# Minibinder design against a Pseudomonas syringae LuxR-family regulator

The target was a LuxR-family transcriptional regulator from the Pseudomonas syringae group, or possibly one domain of it.

Target sequence: MNALQLAMPGTESARTESFEERFHERLRETGLTLSERETQVCLGLLAGHTAIEQAERLALKVNTVGSYQRRAAIKLGISGRHSLMRWMYASSESNYSPC

Starting binder sequence: SVIDEIDDIADKLMELIEEMEARDEYYENLGSEEGEERALILSVLIDDAFNIAPEFDKLMVKLKKDPKSKELKKEYKSLKKRAEKLIERFRSQ

Predicted structure:
């Protein structure tokens, strides 16, 4: 099942762009807000980057990337790339945003 | 709202961590005894910030579940004072 999803026709670049579009759409749907850094580390997870790769790309220490990942994870209720993917495609009933 | 305030303070604390880490790296690269002393002080402040920042996130989650809790709002005020003291310690460096 997951192998079929990964093997779908098209380019990895087009699929990554689709994940990014869905990620931002999901943030709007949930009303959740992330900081710029938190968004960047989530996009890095979707691109398949390790924390070390993200630290290099963002000019941050690995521990700092880890903290941004933890903050994003707590805000979204995720624990990694798989759960981020599930969150992006979860039904709207998992969204409540009381103020 | 208190939840928005918590998110804002935690964001500011992470920005402070980035500033402290950049300055720590600068001092480490100087190669002087004074630079090493300043880098050591900054490393302690950075560790303190990493201990404080996630507590704001945990508190935000708890307040979403119980927004009228006086105990949680008291925890927020205490945690906020810890963050402000850390900022002051950094400003004095």
């Amino acid at each position: 099942m997951n192998a079929l999803q990964l093997a779908m026709p098209g380019t990895e670049s087009a699929r990554t762009e689709s994940f990014e579009e869905r990620f931002h759409e999901r943030l709007r749907e949930t009303g959740l807000t992330l900081s710029e850094r938190e968004t960047q580390v989530c996009l890095g997870l979707l691109a398949g980057h390790t924390a070390i790769e993200q630290a290099e790309r963002l000019a941050l220490k690995v521990n700092t990337v880890g903290s941004y990942q933890r903050r994003a994870a707590i805000k979204l209720g995720i624990s990694g790339r798989h759960s981020l993917m599930r969150w992006m495609y979860a039904s709207s009933e998992s969204n409540y945003s009381p103020c | 709202s208190v939840i928005d305030e918590i998110d804002d303070i935690a964001d500011k604390l992470m920005e402070l961590i980035e500033e402290m880490e950049a300055r720590d790296e600068y001092y480490e690269n100087l190669g002087s005894e004074e630079g090493e002393e300043r880098a050591l002080i900054l490393s302690v402040l950075i560790d303190d910030a990493f201990n404080i920042a996630p507590e704001f996130d945990k508190l935000m989650v708890k307040l979403k579940k119980d927004p009228k809790s006086k105990e949680l709002k008291k925890e927020y005020k205490s945690l906020k004072k810890r963050a402000e003291k850390l900022i002051e310690r950094f400003r004095s460096q």

All structures and binding effects described here were predicted by computation, and none was measured.

## Round 1: Glu18→Arg

Glu18→Arg, in the binder's first helix, was predicted to be strongly deleterious. In the parent, the best design so far, Glu18 formed a salt bridge with target Arg37, hydrogen-bonded to Tyr68 and rested against Leu60 and Tyr68. The variant could not be placed reliably on the target. Arginine would face Arg37 with a matching charge, probably turning attraction into repulsion.

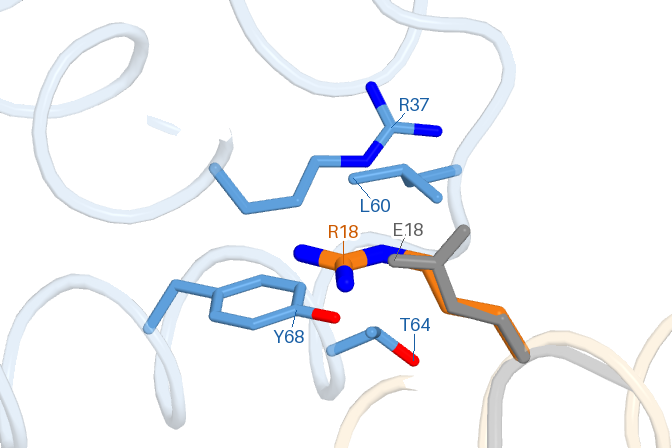
Glu18→Arg overlaid on the parent's pose, with the old side chain in gray, the new one in orange and target Arg37, Leu60, Thr64 and Tyr68 in blue. Only one of the repeated predictions is pictured each time, with dashes for its possible hydrogen bonds; the text counts only contacts that most of the models share.

## Round 2: Asp7→Pro

Asp7→Pro was predicted to destabilize the complex severely. Asp7, early in helix 1, had paired with target Arg71 and Lys75, whereas the variant had no dependable binding mode. Proline removes the charge and lacks the backbone amide hydrogen that a helix uses, so lost ion pairing and helix distortion could both have contributed.

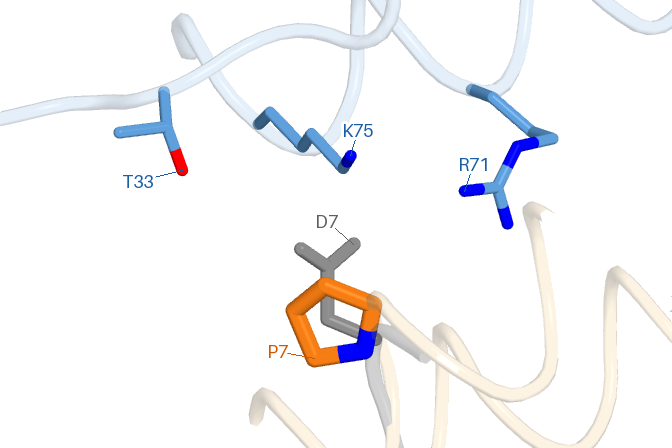
Asp7→Pro overlaid on the parent's pose, with target Thr33, Arg71 and Lys75.

## Round 3: Lys58→Asp

Lys58→Asp, in helix 2, was predicted to be beneficial and was carried forward. Neither side chain kept a consistent contact with the target in this comparison. Next door, however, binder Asp57 gained a salt bridge with target Arg70 while giving up its packing against Arg71. Exchanging a positive charge for a negative one plausibly made this stretch of helix a better match for those arginines.

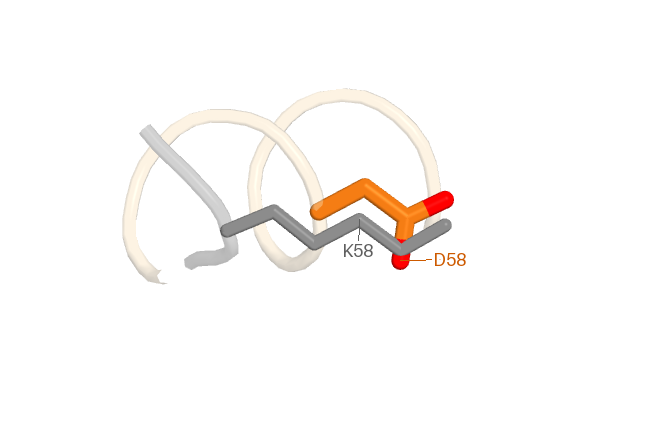
Lys58→Asp, with no target residue near enough to be drawn.

## Round 4: Glu18→Leu

With Glu18→Leu, predicted affinity was far lower than the parent's, and the binder's placement became uncertain. Leucine might suit the nonpolar surfaces of target Leu60 and Tyr68, but it cannot pair with Arg37 or hydrogen-bond to the tyrosine. Since it brings no repelling charge, losing the carboxylate appeared damaging in itself.

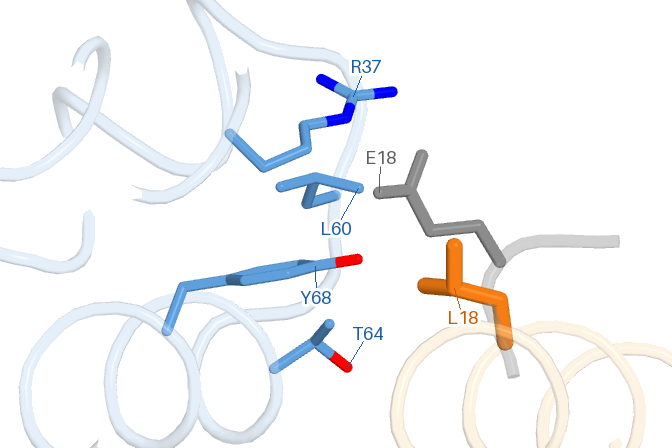
Glu18→Leu, with target Arg37, Leu60, Thr64 and Tyr68.

## Round 5: Asp57→Pro

Asp57→Pro scored far below the parent. From helix 2, Asp57 had bridged target Arg70 and Arg71 and lain against Ile74, and no convincing complex emerged for the variant. As at position 7, proline both removed an acid and threatened the helix, and this round could not separate those costs.

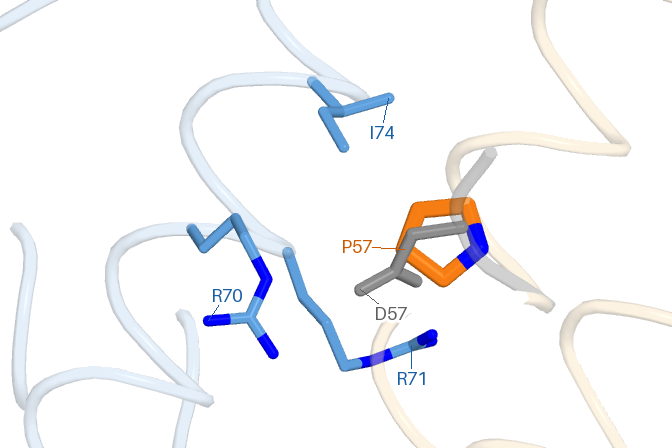
Asp57→Pro overlaid on the parent's pose, with target Arg70, Arg71 and Ile74.

## Round 6: Ala10→Lys and Glu21→Gln

Together, Ala10→Lys and Glu21→Gln in helix 1 were predicted to be strongly deleterious. Ala10 had only grazed target Arg71, while Glu21 lay against Lys61 and hydrogen-bonded to Thr64. The variant's position on the target was unresolved. A lysine beside Arg71 could repel or crowd it, and glutamine removes a negative charge near Lys61, so either mutation might have been responsible.

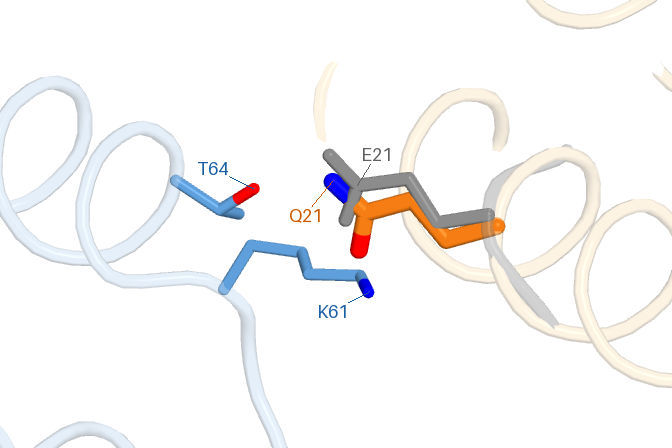
Glu21→Gln overlaid on the parent's pose, with target Lys61 and Thr64.

## Round 7: Glu18→Met

Glu18→Met was predicted to destabilize the complex greatly, and it yielded no trustworthy docking arrangement. Methionine is unbranched, flexible and close to glutamate in length, but it replaces neither the salt bridge to target Arg37 nor the strong hydrogen bond acceptor facing Tyr68. Shape alone seemed insufficient here.

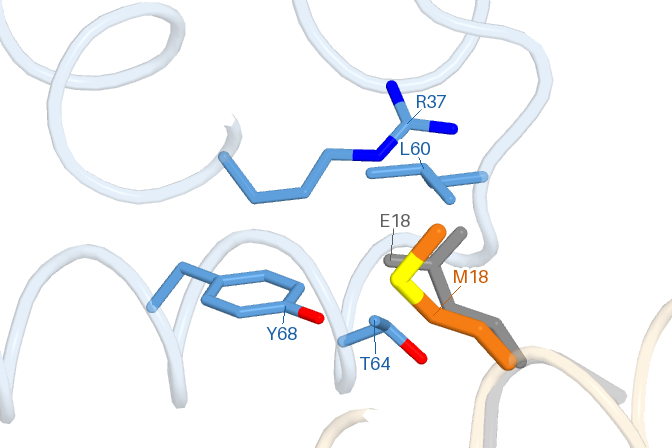
Glu18→Met, with target Arg37, Leu60, Thr64 and Tyr68.

## Round 8: Phe50→Asn

Phe50→Asn, in helix 2, scored above the parent and was kept. The phenyl ring had leaned on target Asn63 and Thr64, whereas asparagine made a hydrogen bond to Asn63. These target side chains are small and polar, so a compact amide probably complemented them better than a bulky hydrophobic ring.

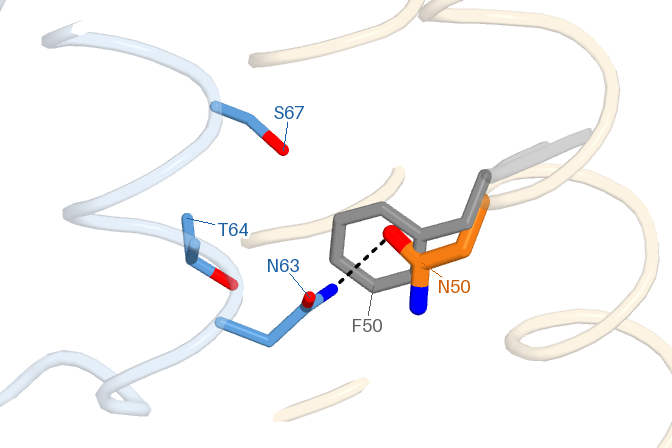
Phe50→Asn, with target Asn63, Thr64 and Ser67.

## Round 9: Asp57→Ser

Predicted affinity was lower with Asp57→Ser. The salt bridges to target Arg70 and Arg71 disappeared, and the short serine only brushed Arg71 and Ile74. Serine disturbs a helix much less than proline does, so this result pointed more directly to the value of the aspartate side chain.

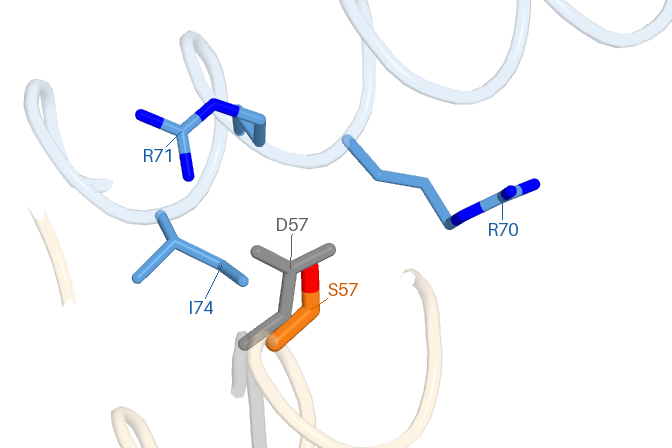
Asp57→Ser, with target Arg70, Arg71 and Ile74.

## Round 10: Asn50→His and Asp57→Leu

The combination of Asn50→His and Asp57→Leu scored below the parent. His50 traded the hydrogen bond with target Asn63 for bonds to Thr64 and Ser67, and sat against Asn63 and Thr64. Leu57 rested on Arg71 and Ile74 without the former salt bridges. Elsewhere, binder Pro54 settled against target Arg70, binder Val61 lost touch with Ile74, and binder Asp7 was no longer close to the similarly charged target Glu38. The lost charge at position 57 was a plausible cause, though histidine's share was unknown.

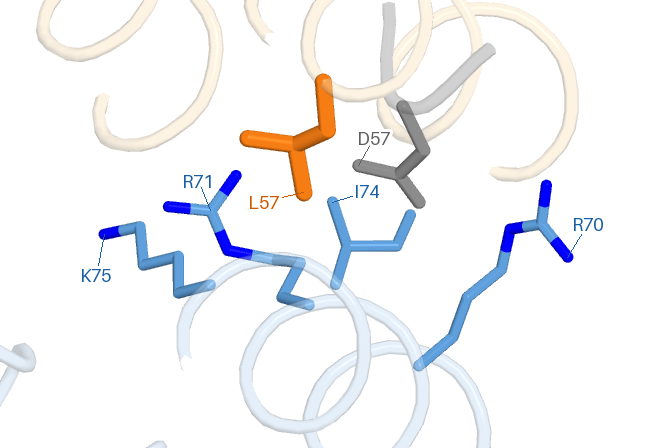
Asp57→Leu, with target Arg70, Arg71, Ile74 and Lys75.

## Round 11: Glu71→Ala

Glu71→Ala, in the binder's third helix, was predicted to be neutral and was not retained. Neither residue engaged the target, as fits a position outside the interface. Binder Asp57 picked up some packing against target Arg70, with no evident benefit.

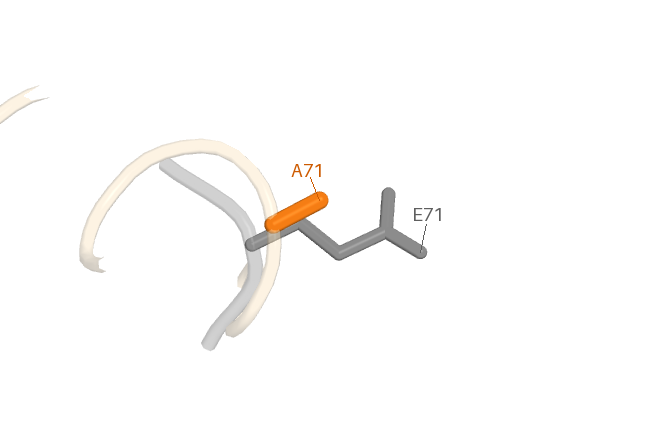
Binder Glu71→Ala, with no target residue within drawing range.

## Round 12: Ile3→Leu

Ile3→Leu scored about level with the parent, which stayed in place. This position near the start of helix 1 made no lasting contact with the target in either form, and exchanging similar hydrophobic side chains there would be expected to matter little.

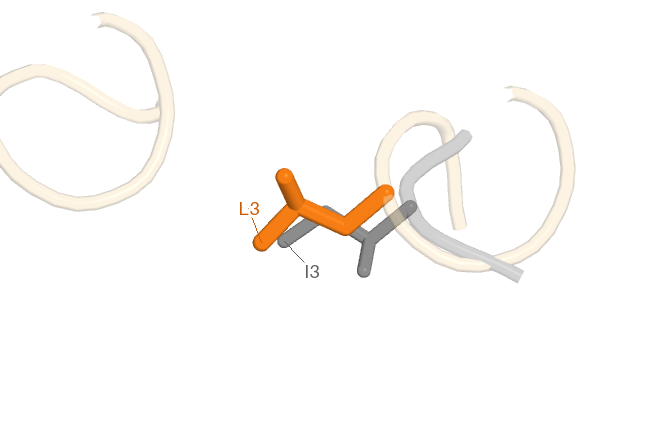
Ile3→Leu, with no target residue close enough to show.

## Round 13: Pro54→Asp and Asp57→Gln

Pro54→Asp with Asp57→Gln, both in helix 2, was predicted to be deleterious. Position 54 only skimmed target Arg70 before and after. Gln57 hydrogen-bonded to Arg70 and the backbone of Ser67 and nestled against Arg70, Arg71 and Ile74, but as a neutral amide it formed no salt bridge. The new acid at position 54 apparently did not make up for the one removed from position 57.

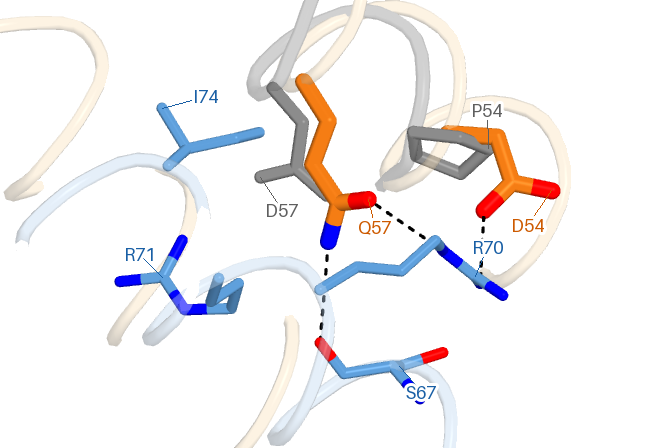
Asp57→Gln and Pro54→Asp, with target Ser67, Arg70, Arg71 and Ile74.

## Round 14: Asp57→Leu and Phe90→Tyr

Asp57→Leu paired with Phe90→Tyr was predicted to destabilize the complex. Leu57 lay against target Arg70, Arg71 and Ile74, while position 90 in helix 3 stayed clear of the target. Leucine had now scored below the parent alongside different partner mutations, suggesting that nonpolar contact was a poor exchange for aspartate's ion pairing.

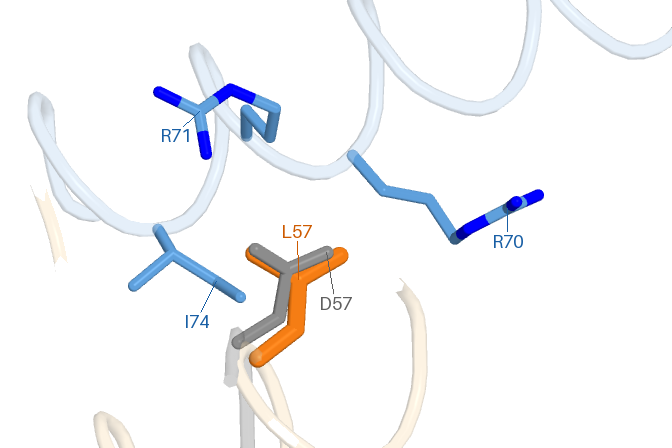
Asp57→Leu, with target Arg70, Arg71 and Ile74.

## Round 15: Asp11→Arg and Leu79→Ile

Asp11→Arg and Leu79→Ile were together predicted to be neutral, and neither was kept. Asp11, in helix 1, had formed a salt bridge with target Arg71 but also sat near the negative Glu38. Arg11 had neither interaction and made only glancing contact with Ser35 and Arg71. Position 79 in helix 3 remained off the interface. Aspartate's attraction and repulsion may have roughly cancelled, which would explain why even a charge reversal was tolerated.

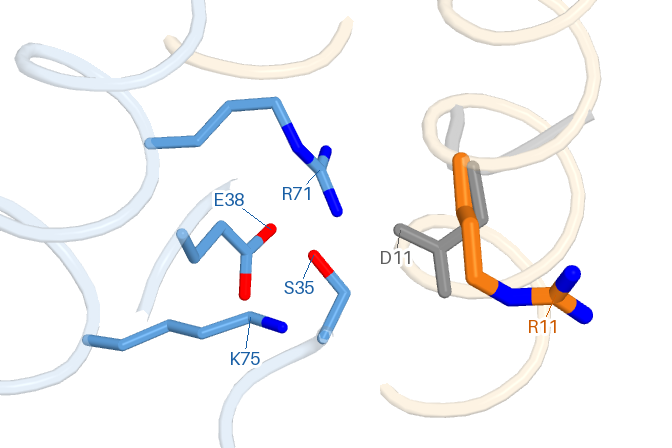
Asp11→Arg, with target Ser35, Glu38, Arg71 and Lys75.

## Round 16: Asn50→Tyr

Asn50→Tyr gave lower predicted affinity. Tyrosine pressed against target Asn63 and Thr64 and hydrogen-bonded to Thr64, including its backbone, but the bond to Asn63 was gone. The added contacts did not by themselves explain the decline. Taken with phenylalanine and, less cleanly, histidine, the result suggested that this site preferred a small amide bonded to Asn63 over a ring.

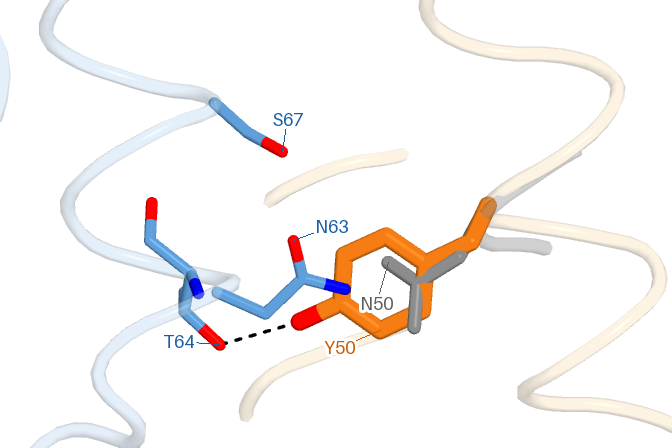
Asn50→Tyr, with target Asn63, Thr64 and Ser67.

## Round 17: Asp57→Gln and Lys64→Met

Asp57→Gln combined with Lys64→Met scored below the parent. Gln57 again replaced the salt bridges with hydrogen bonds to target Arg70 and the Ser67 backbone, and lay against Arg70, Arg71 and Ile74. Binder Lys64, further along helix 2, had hydrogen-bonded to the backbone of target Ile74, whereas methionine did not engage the target. Either loss could have mattered, although the outcome agreed with every other removal of Asp57.

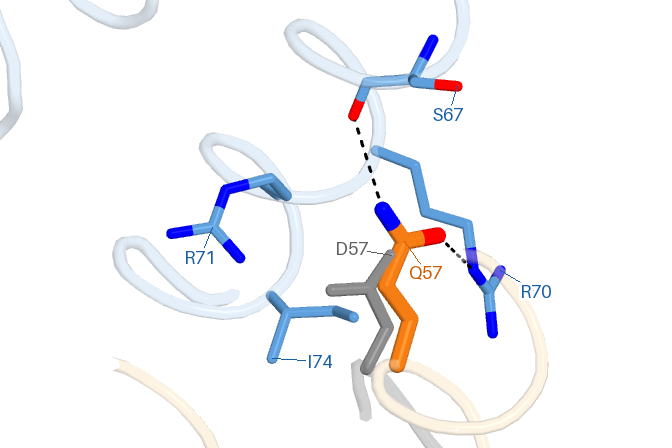
Asp57→Gln, with target Ser67, Arg70, Arg71 and Ile74.

## Round 18: Asp11→Gln and Glu21→Asp

Asp11→Gln and Glu21→Asp were jointly predicted to stabilize the complex, and the variant became the parent. Gln11 gave up the salt bridge to target Arg71 and escaped the repulsion from Glu38, keeping only light contact with Ser35 and Arg71. Asp21 stayed against Lys61 but lost the hydrogen bond to Thr64. Relief near Glu38 may have helped, yet arginine had also removed that repulsion without a net gain. The contacts did not fully explain the improvement, and neither mutation could be credited alone.

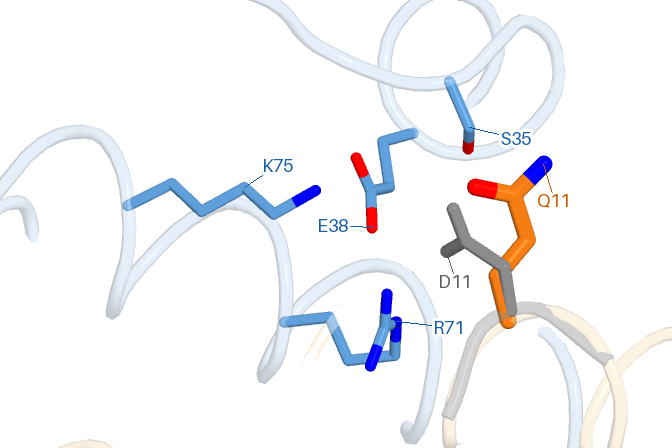
Asp11→Gln, with target Ser35, Glu38, Arg71 and Lys75.

## Round 19: Glu18→Asp and Ala53→Val

Glu18→Asp with Ala53→Val was predicted to be strongly deleterious. Asp18 kept the charge but scarcely reached target Arg37, Leu60 and Tyr68, losing the salt bridge and hydrogen bond. Val53 in helix 2 came into faint contact with Ser67, which alanine had not engaged, and binder Asp7 gained a backbone hydrogen bond with target Arg71. Shortening the acid by a methylene was the likelier cause, although valine's effect was not isolated.

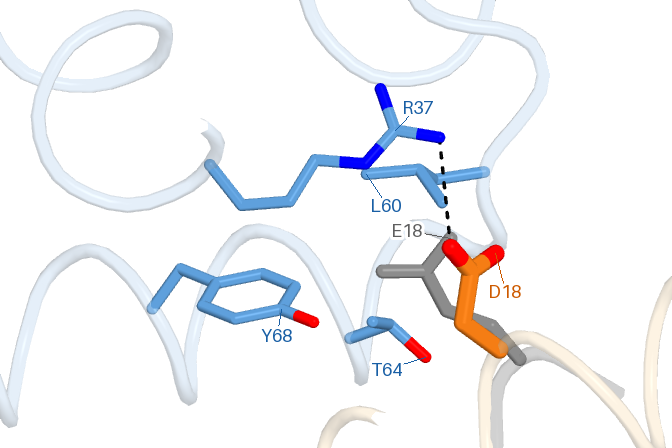
Glu18→Asp, with target Arg37, Leu60, Thr64 and Tyr68.

## The final design

The best design came from round 18 and carried Asp11→Gln, Glu21→Asp, Phe50→Asn and Lys58→Asp. It scored far above the starting binder, and its interface was predicted with confidence.

Final binder sequence: SVIDEIDDIAQKLMELIEEMDARDEYYENLGSEEGEERALILSVLIDDANNIAPEFDDLMVKLKKDPKSKELKKEYKSLKKRAEKLIERFRSQ

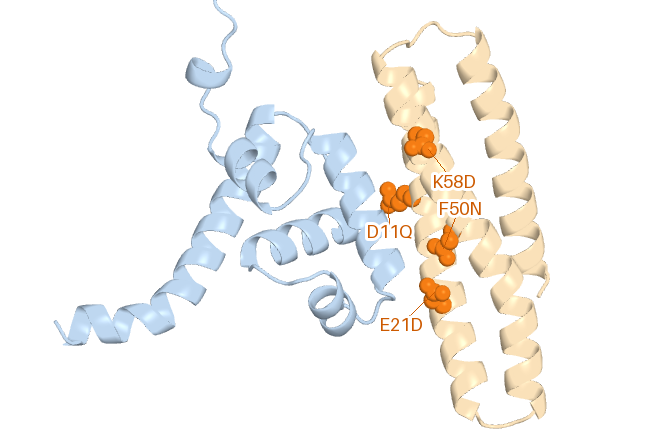
The whole final complex, with the target in pale blue, the binder in pale orange and side chains that differed from the start as orange spheres.

## What the target wanted from a binder

The predictions favored acidic side chains on helices 1 and 2, placed to reach the target's basic residues. Binder Glu18 was the most sensitive position, apparently needing both its charge and its length to engage target Arg37 and Tyr68. Binder Asp57, bridging Arg70 and Arg71, outscored every variant that replaced it. Asp58 supported it and, in the final model, also paired with Arg70. Binder Asp7 paired with Arg71 and Lys75 despite lying near Glu38, though it was tested only against proline.

At binder position 50, the predictions favored a small amide facing target Asn63. Neutral Gln11 between target Glu38 and Arg71 and a short acid at position 21 beside Lys61 were favored as a pair. Nonpolar contact came from binder Met14 against Ser67 and Tyr68, and from Met60 and Val61 against Ile74, none of which was varied.

The predictions argued against proline at positions 7 and 57, aromatic rings at position 50, and exchanging Glu18 or Asp57 for neutral side chains, even ones that added contacts. Added positive charge facing the target's arginines was also suspect, although position 11 tolerated it. Mutations away from the interface, at positions 3 and 71, offered no predicted gain.